The target, the GemA protein: MRYTKPKLIQLIHIAKSQFSMDEVSYRAMLERLTGKTSTKQMTITELMKVQTEMENKGFKNTAKGRHSPATAKAKVKSNIAHKIRATWINMAKQGLVRDSSETALNAWVRGIANPILARQNKPLALNVAALDDKMASLVLERLKKWQARGEK

The starting binder, a 121-residue nanobody: QGQLVESGGGLVQPGGSLRLSCADAGDTSGSPMMAWYRQAPGKERELVARIPRYFPDYYADFVKGRFTISRDNAKSTLYLQMNSLKPEDTAMYYCARGRYAGVVLEDFAYWGQGTRVTVSA

Here is the predicted structure of the unmutated complex.
């Protein structure tokens, strides 16, 4: 069974959210691909074109949640990933994050990294262990800002 | 393209209560960070409270436990319960929605038109 138009629109919205794409960038992408700025105006063929582009940028269905032990392969990237995990766990002990799980950490990490990676036309990150030093440093900086706000 | 529409403002005596609402007609998938800001005449706009996805709610120091931010995702509505109101709370109150789901402090791209709150004897 091929996807219906409503299902394609749903998948495109999930991908927009997964990439954390702002409205201006999202609508510019839609217009570039189809000449239209709204999925409501698109045919199934045009919606498939948008869906294919999202998949080419690394969209994966995360509805079931995909996670791995965050630092089981820490040797691949950097000690900064270990610092991010340690900071998250510490913040959770202090009540400064809602959900201490690795799944929640990785979802938040994707929200920081993937908009940047998408703009750079790079593969998307699935977890904190996949970040290179530069991206991991940025993510840690963002987390430390949240920690500083919450320590008052 | 969504719009944020505030309501619930009005005139109230010191010590009174109001409940502000913000209806969000836009795409809210991913539960973006939302916030309330206020602006009194002649002053800069200031954060009142925010409700991030992954982190605890935040309240400005002047709130001192008097206000509560909440949201109802099923209704796509943000709330601000304001109790023990003081004259210095008189301002235009705005709701704001972040561009990204809960990821960056104070990255609010979408704003409502505001609802006026006046606290006077």
């Amino acid at each position: 069974m091929r996807y219906t138009k409503p299902k394609l629109i749903q998948l495109i919205h999930i991908a927009k959210s997964q990439f954390s794409m702002d409205e201006v960038s999202y609508r510019a992408m839609l217009e570039r691909l189809t000449g239209k700025t709204s999925t409501k105006q698109m045919t199934i063929t045009e919606l498939m074109k948008v869906q294919t582009e999202m998949e080419n940028k690394g969209f994966k269905n995360t509805a079931k949640g995909r996670h791995s032990p965050a630092t089981a392969k820490a040797k691949v990237k950097s000690n900064i990933a270990h610092k991010i995990r340690a900071t998250w766990i510490n913040m959770a002990k202090q009540g400064l994050v809602r959900d201490s799980s690795e799944t929640a950490l990785n979802a938040w990490v994707r929200g920081i990294a993937n908009p940047i990676l998408a703009r750079q036309n790079k593969p998307l990150a699935l977890n904190v262990a996949a970040l290179d030093d530069k991206m991991a440093s940025l993510v840690l900086e963002r987390l430390k800002k949240w920690q500083a706000r919450g320590e008052k | 393209q969504g719009q944020l529409v505030e309501s619930g403002g009005g005139l109230v005596q010191p010590g009174g209560s109001l409940r502000l609402s913000c209806a969000d007609a836009g795409d809210t998938s991913g539960s973006p960070m939302m916030a309330w800001y206020r602006q009194a005449p002649g002053k800069e706009r200031e954060l009142v409270a925010r409700i991030p996805r992954y982190f605890p709610d935040y309240y400005a120091d002047f709130v001192k436990g008097r206000f509560t931010i909440s949201r109802d995702n099923a209704k796509s509505t943000l709330y601000l319960q304001m109790n023990s109101l003081k004259p210095e709370d008189t301002a235009m109150y705005y709701c704001a929605r972040g561009r990204y789901a809960g990821v960056v402090l104070e990255d609010f791209a979408y704003w409502g038109q505001g609802t006026r709150v006046t606290v006077s004897a």

Residues are numbered sequentially along each chain, not by an antibody scheme. All structures and changes in binding described here came from computation rather than measurement.

The site comprised target helices bearing W88, W108 and W146, and a loop containing L96 and R98. The binder's CDR2 residues 52 to 57 met that loop and the tryptophans, while its CDR1 residue M33 touched W146. From CDR3, Y100, V103 and L105 reached the helical surfaces around target P115, I112 and K145, respectively.

When the binder mutation Y54W was modeled, the complex was greatly destabilized. Y54 had rested against target A107 and W108, its backbone hydrogen-bonded to that of target R98. The variant could not be placed reliably, perhaps because the larger indole did not fit beside the helix.

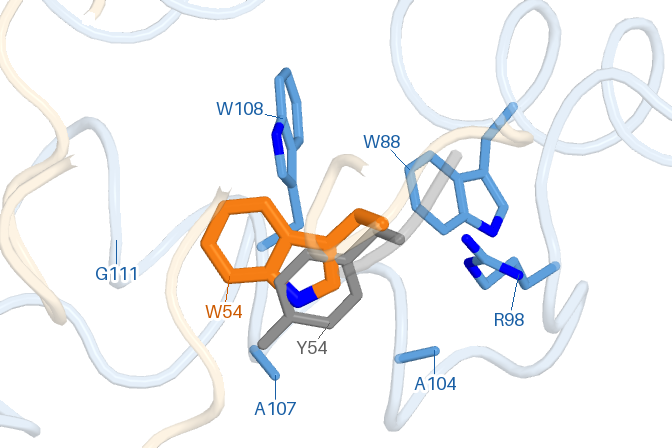
Y54W laid onto the parent's pose, with the old side chain gray, the new one orange, and target residues including R98, A107 and W108 blue. Only one of the repeated predictions is pictured each time, with dashes for its possible hydrogen bonds; the text goes by what most predictions agree on, which may be fewer bonds.

Of the parent sequence and the V103R variant, the better predicted binder was by far the parent. Valine had touched target G111 and I112, and no dependable arrangement emerged with arginine. A long, positively charged side chain may have been hard to accommodate on this nonpolar patch.

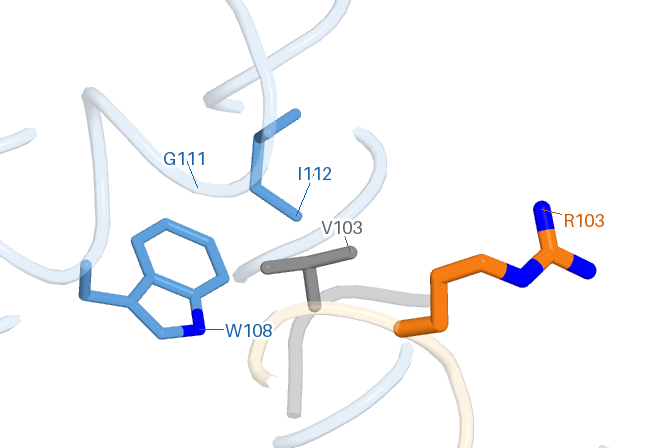
V103R beside target W108, G111 and I112.

P56D was evaluated for its effect on binding, and the prediction was strongly unfavorable. Proline had leaned on target L96, while the variant's position was uncertain. Aspartate is short and holds its charge close to the backbone, which probably made it a poor neighbor for leucine.

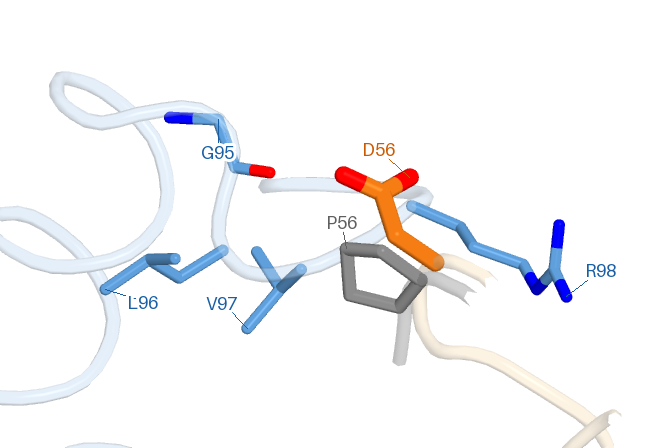
P56D laid onto the parent's pose, near target G95 to R98.

The variant combining Y54D and F55I behaved in the model as a severely compromised binder, with no well-defined complex. Binder F55 had nestled among target W88, M91, V97, W108, L143 and W146, with Y54 alongside. Removing both rings plausibly left this hydrophobic pocket underfilled, although the pair could not reveal each mutation's share.

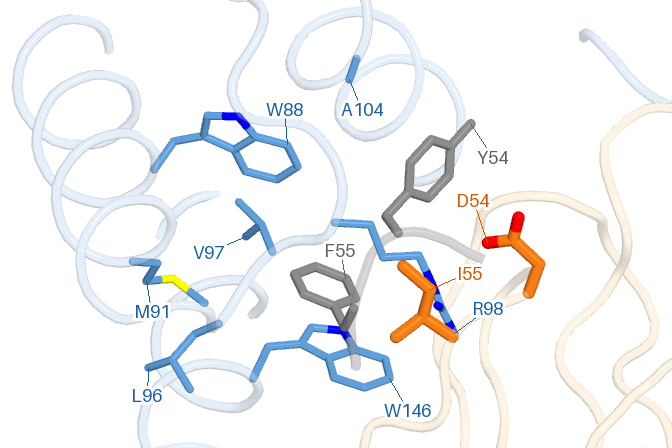
Y54D and F55I laid onto the parent's pose, with target W88, M91, R98 and W146.

With P56R and V103L together, the parent sequence was predicted to be outperformed. R56 kept the contact with target L96, added a hydrogen bond between their backbones, and also bonded to the backbone of target G150. The longer L103 reached target W108 as well as G111 and I112. The binder shifted, so that its Y100 lost a hydrogen bond to target R119 and its L105 left target K145. Either mutation could have supplied the gain, and both were carried forward.

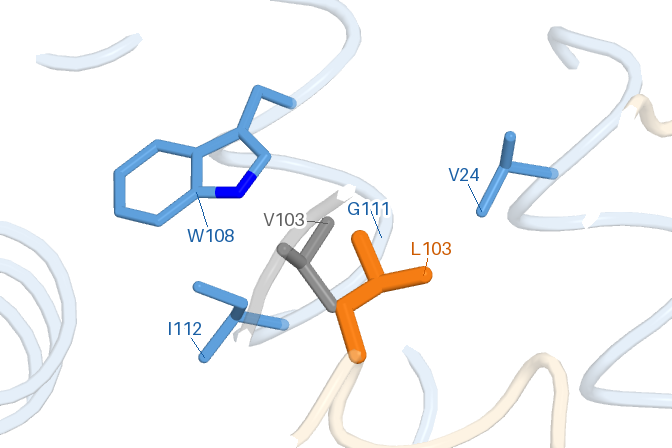
V103L with target V24, W108, G111 and I112.

Modeling G30D with F55M destabilized the complex severely, leaving no trustworthy placement. In CDR1, G30 had only grazed target E23, so aspartate may have brought like charges together. Methionine also removed the ring from the hydrophobic pocket, and this variant did not separate the two effects.

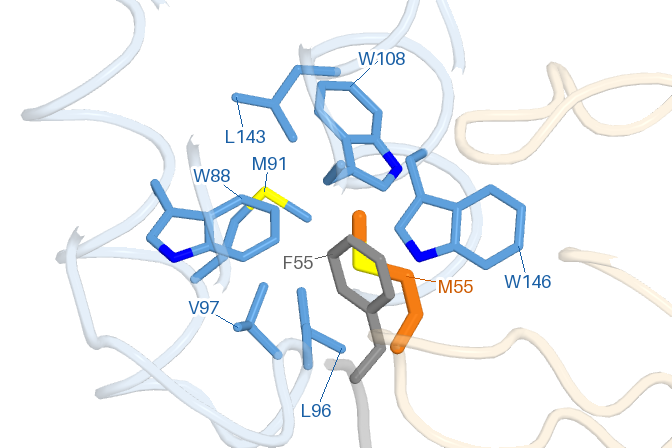
F55M among target W88, M91, W108 and W146.

Between the parent sequence and a variant carrying A101V and L103D, the better predicted binder was the variant. A101 had made no lasting contact, whereas V101 touched target S20 and G111. D103 gave up leucine's packing but lay against target W146, and its backbone hydrogen-bonded to target W108 and W146. The binder shifted again, bringing its R50 onto W146 and its L105 back to target K145. Those backbone bonds suggested a better-seated CDR3, though neither mutation could be credited alone. This variant became the parent sequence.

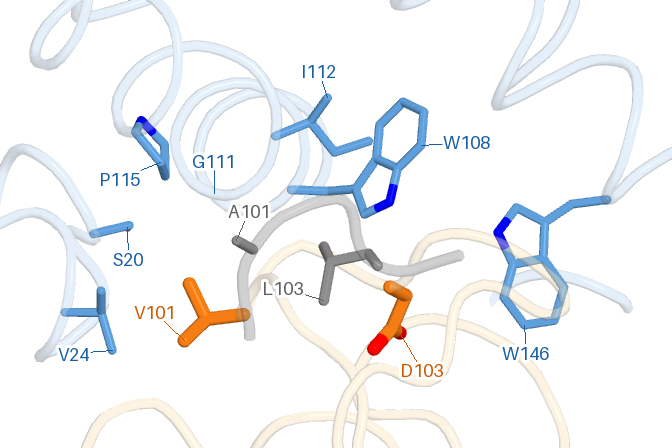
A101V and L103D near target S20, W108, G111 and W146.

For D57Y, the computed effect on binding was strongly unfavorable. Binder D57 had formed a salt bridge with target R98, the residue also held by the CDR2 backbone. Neutral, bulky tyrosine could not replace that charge pairing, which may explain why the variant found no clear position.

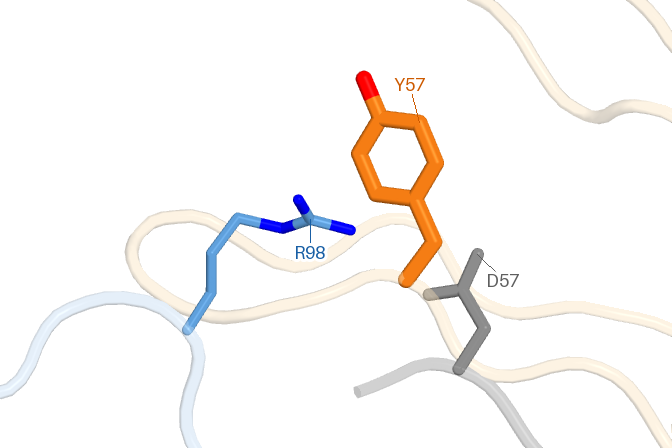
D57Y beside target R98.

Variant F55M behaved as a binder roughly equivalent to the parent sequence in the prediction. Methionine kept the backbone hydrogen bond to target R98 and the packing against M91, W108 and W146, but lost W88, V97 and L143. A flexible hydrophobic chain apparently filled enough of the pocket. This cast suspicion on G30D in the earlier pair, although the parent had changed since then. F55 was retained.

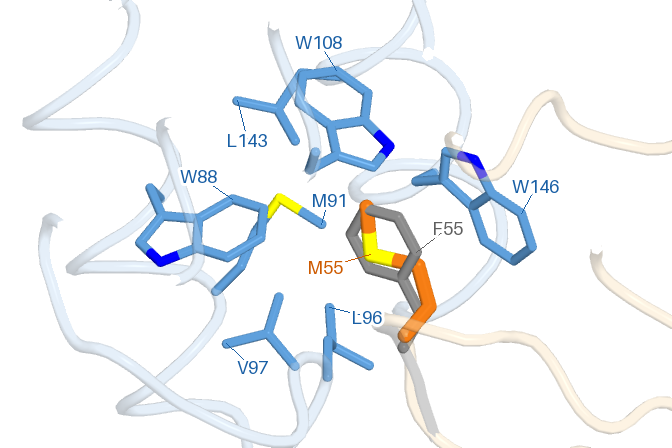
F55M with target W88, M91, V97, W108, L143 and W146.

Once Y54F was introduced, the parent sequence was surpassed in predicted binding. F54 preserved the backbone bond with target R98 and the contacts with A107 and W108, and added W88 and A104. Only a hydroxyl had been removed, which presumably let the ring settle more snugly against these nonpolar residues. Y54F joined the parent sequence.

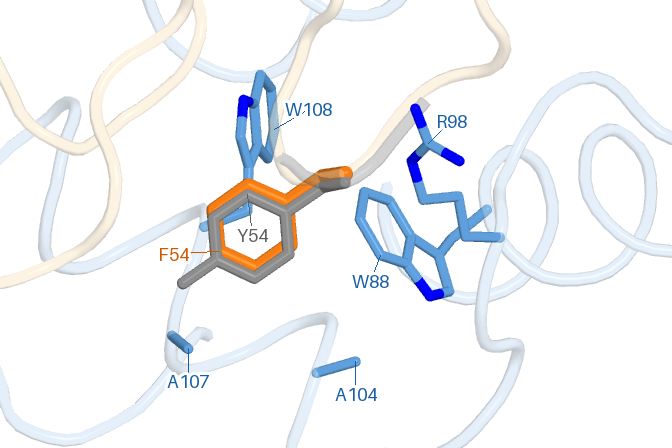
Y54F among target W88, R98, A104, A107 and W108.

When Y100N and G102V were modeled together, the complex was destabilized. Y100 had lain against target D22 and P115, but the smaller asparagine found no steady partner. V102 pressed on target W108 and G111, which glycine had merely brushed. Meanwhile, binder V101 lost target S20 and binder V104 lost target R142, so the new packing seemed too little to offset the losses along CDR3.

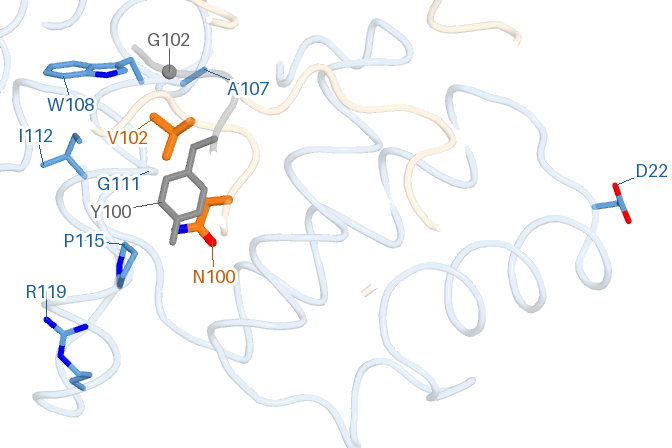
Y100N and G102V near target D22, W108, G111 and P115.

Compared with a variant bearing Y100F and D103E, the parent sequence was the better predicted binder. F100 did not hold tyrosine's contacts. E103 kept the backbone bonds to target W108 and W146 but no longer packed against W146, and binder V101 traded target S20 for P115. The missing hydroxyl, the longer acid or both may have disturbed the loop's fit.

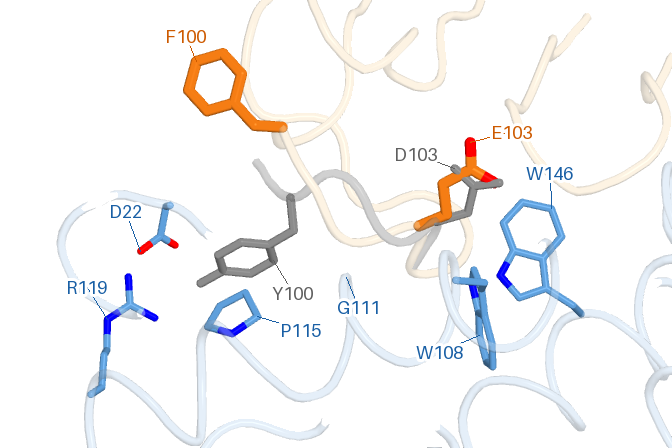
Y100F and D103E near target D22, W108, P115 and W146.

F55I was evaluated alone, and the prediction was strongly unfavorable. Phenylalanine had spanned the pocket from target W88 to W146, whereas isoleucine gave no reliable complex. Since methionine had been tolerated, shape was a likelier cause than lost aromaticity: isoleucine branches near the backbone and reaches less far.

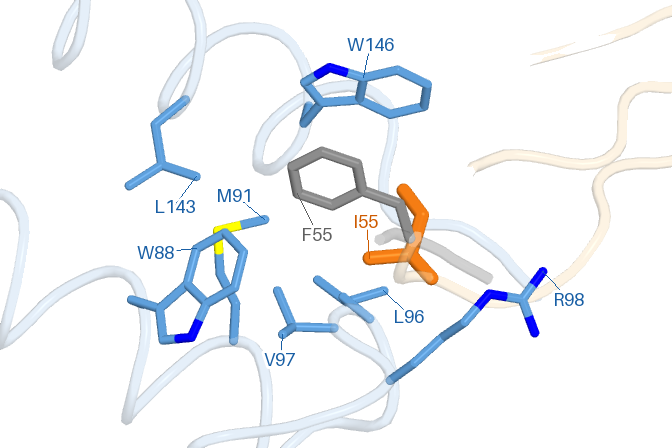
F55I laid onto the parent's pose, among target W88, M91, L143 and W146.

The variant with Y100T and G102F was computed to be a much weaker binder. T100 lost hold of target D22 and P115. F102 touched target A107 and G111 and made a backbone hydrogen bond to W108, yet binder V101 and V104 again left target S20 and R142. Bulk at 102 may have displaced the loop, but both glycine replacements came with the loss of Y100, so the cause remained open.

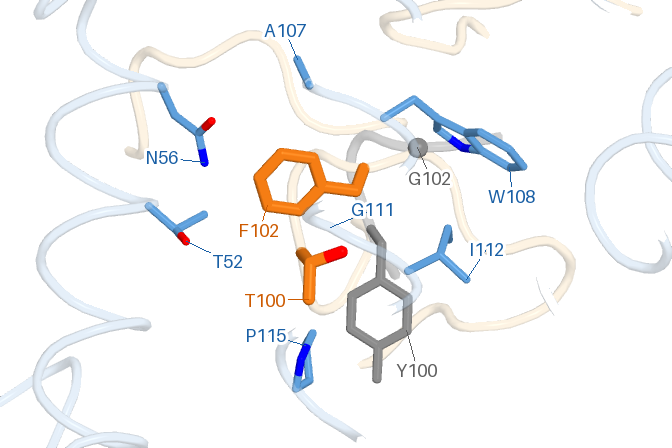
Y100T and G102F with target A107, W108, G111 and P115.

With R53W in place, the parent sequence was expected to remain much the better binder. The backbone bond from position 53 to target R98 survived, so the local contact did not explain the result. The losses lay in CDR3, where Y100, V101 and V104 parted from target P115, S20 and R142, respectively, suggesting an indirect effect on that loop.

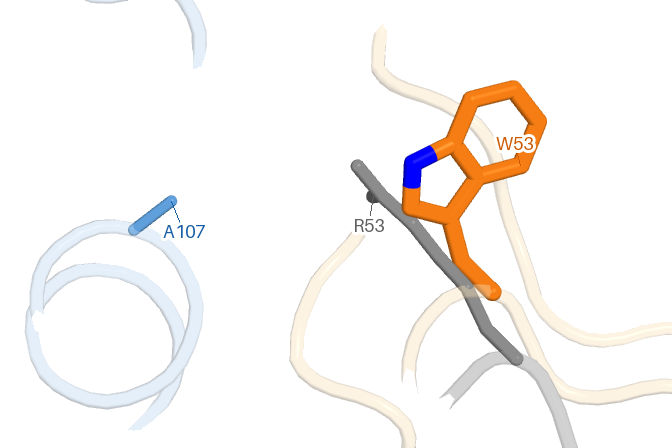
R53W beside target A107.

When F54D was modeled, the complex was greatly destabilized and its geometry became uncertain. The ring had covered target W88, A104, A107 and W108. Aspartate probably sacrificed that packing while placing a charge in nonpolar surroundings, consistent with the earlier variant containing Y54D.

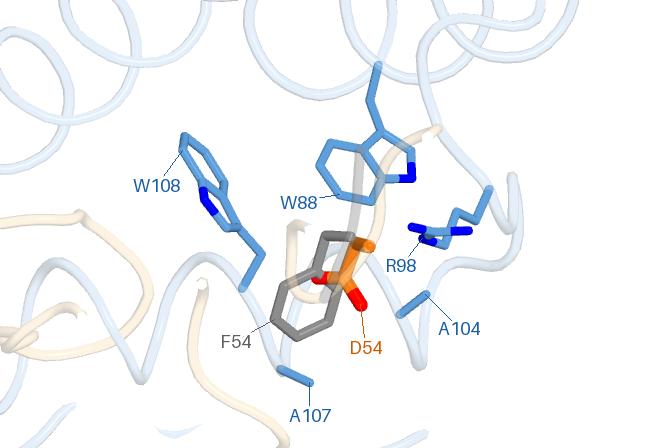
F54D laid onto the parent's pose, near target W88, A104, A107 and W108.

Of the parent sequence and the variant pairing P52R with V101I, the prediction heavily favored the parent. P52 had rested on target W146 and bonded through its backbone to target R98, while V101 had touched target S20. No credible placement emerged for the variant. Exchanging rigid proline for a long, charged residue may have upset CDR2, but a contribution from V101I could not be excluded.

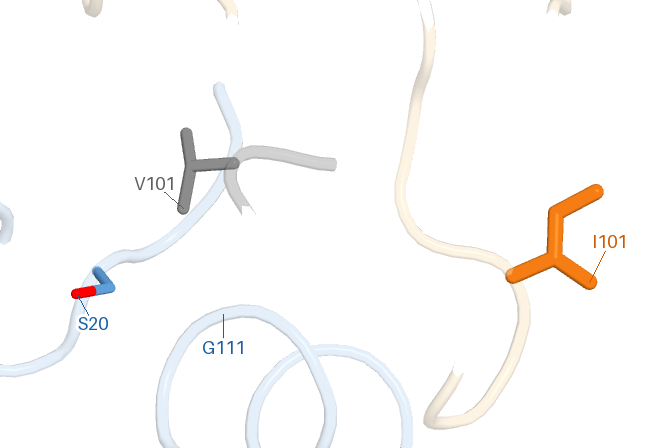
V101I laid onto the parent's pose, beside target S20 and G111.

The best design carried Y54F, P56R, A101V and V103D, and was predicted to bind far better than the start.

Its sequence: QGQLVESGGGLVQPGGSLRLSCADAGDTSGSPMMAWYRQAPGKERELVARIPRFFRDYYADFVKGRFTISRDNAKSTLYLQMNSLKPEDTAMYYCARGRYVGDVLEDFAYWGQGTRVTVSA

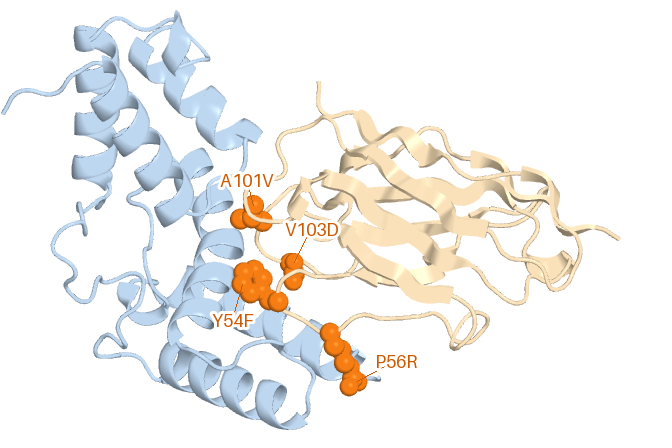
The whole final complex, with the target pale blue, the binder pale orange and the side chains that differ from the start as orange spheres.

Against this target, the predictions favored a CDR2 that held target R98 through backbone hydrogen bonds and an acidic D57, while covering the tryptophan-rich surface with hydrophobic side chains. Phenylalanine was preferred at binder position 54, and phenylalanine or methionine served at 55. R53 was worth keeping, as was P52 on less direct evidence, and R56 linked target L96 and G150.

In CDR3, they favored Y100, V101, G102 and D103, a combination supported only by paired mutations, with the backbone at 103 bonded to target W108 and W146. Binder V104 and L105 added nonpolar packing, and binder D27 and E106 formed salt bridges with target K16 and R149. The predictions argued against tryptophan at 53 or 54, aspartate at 54 or 56, isoleucine at 55, tyrosine at 57 and arginine at 103. More tentatively, they discouraged an acid at 30, replacement of Y100 and added bulk at 102.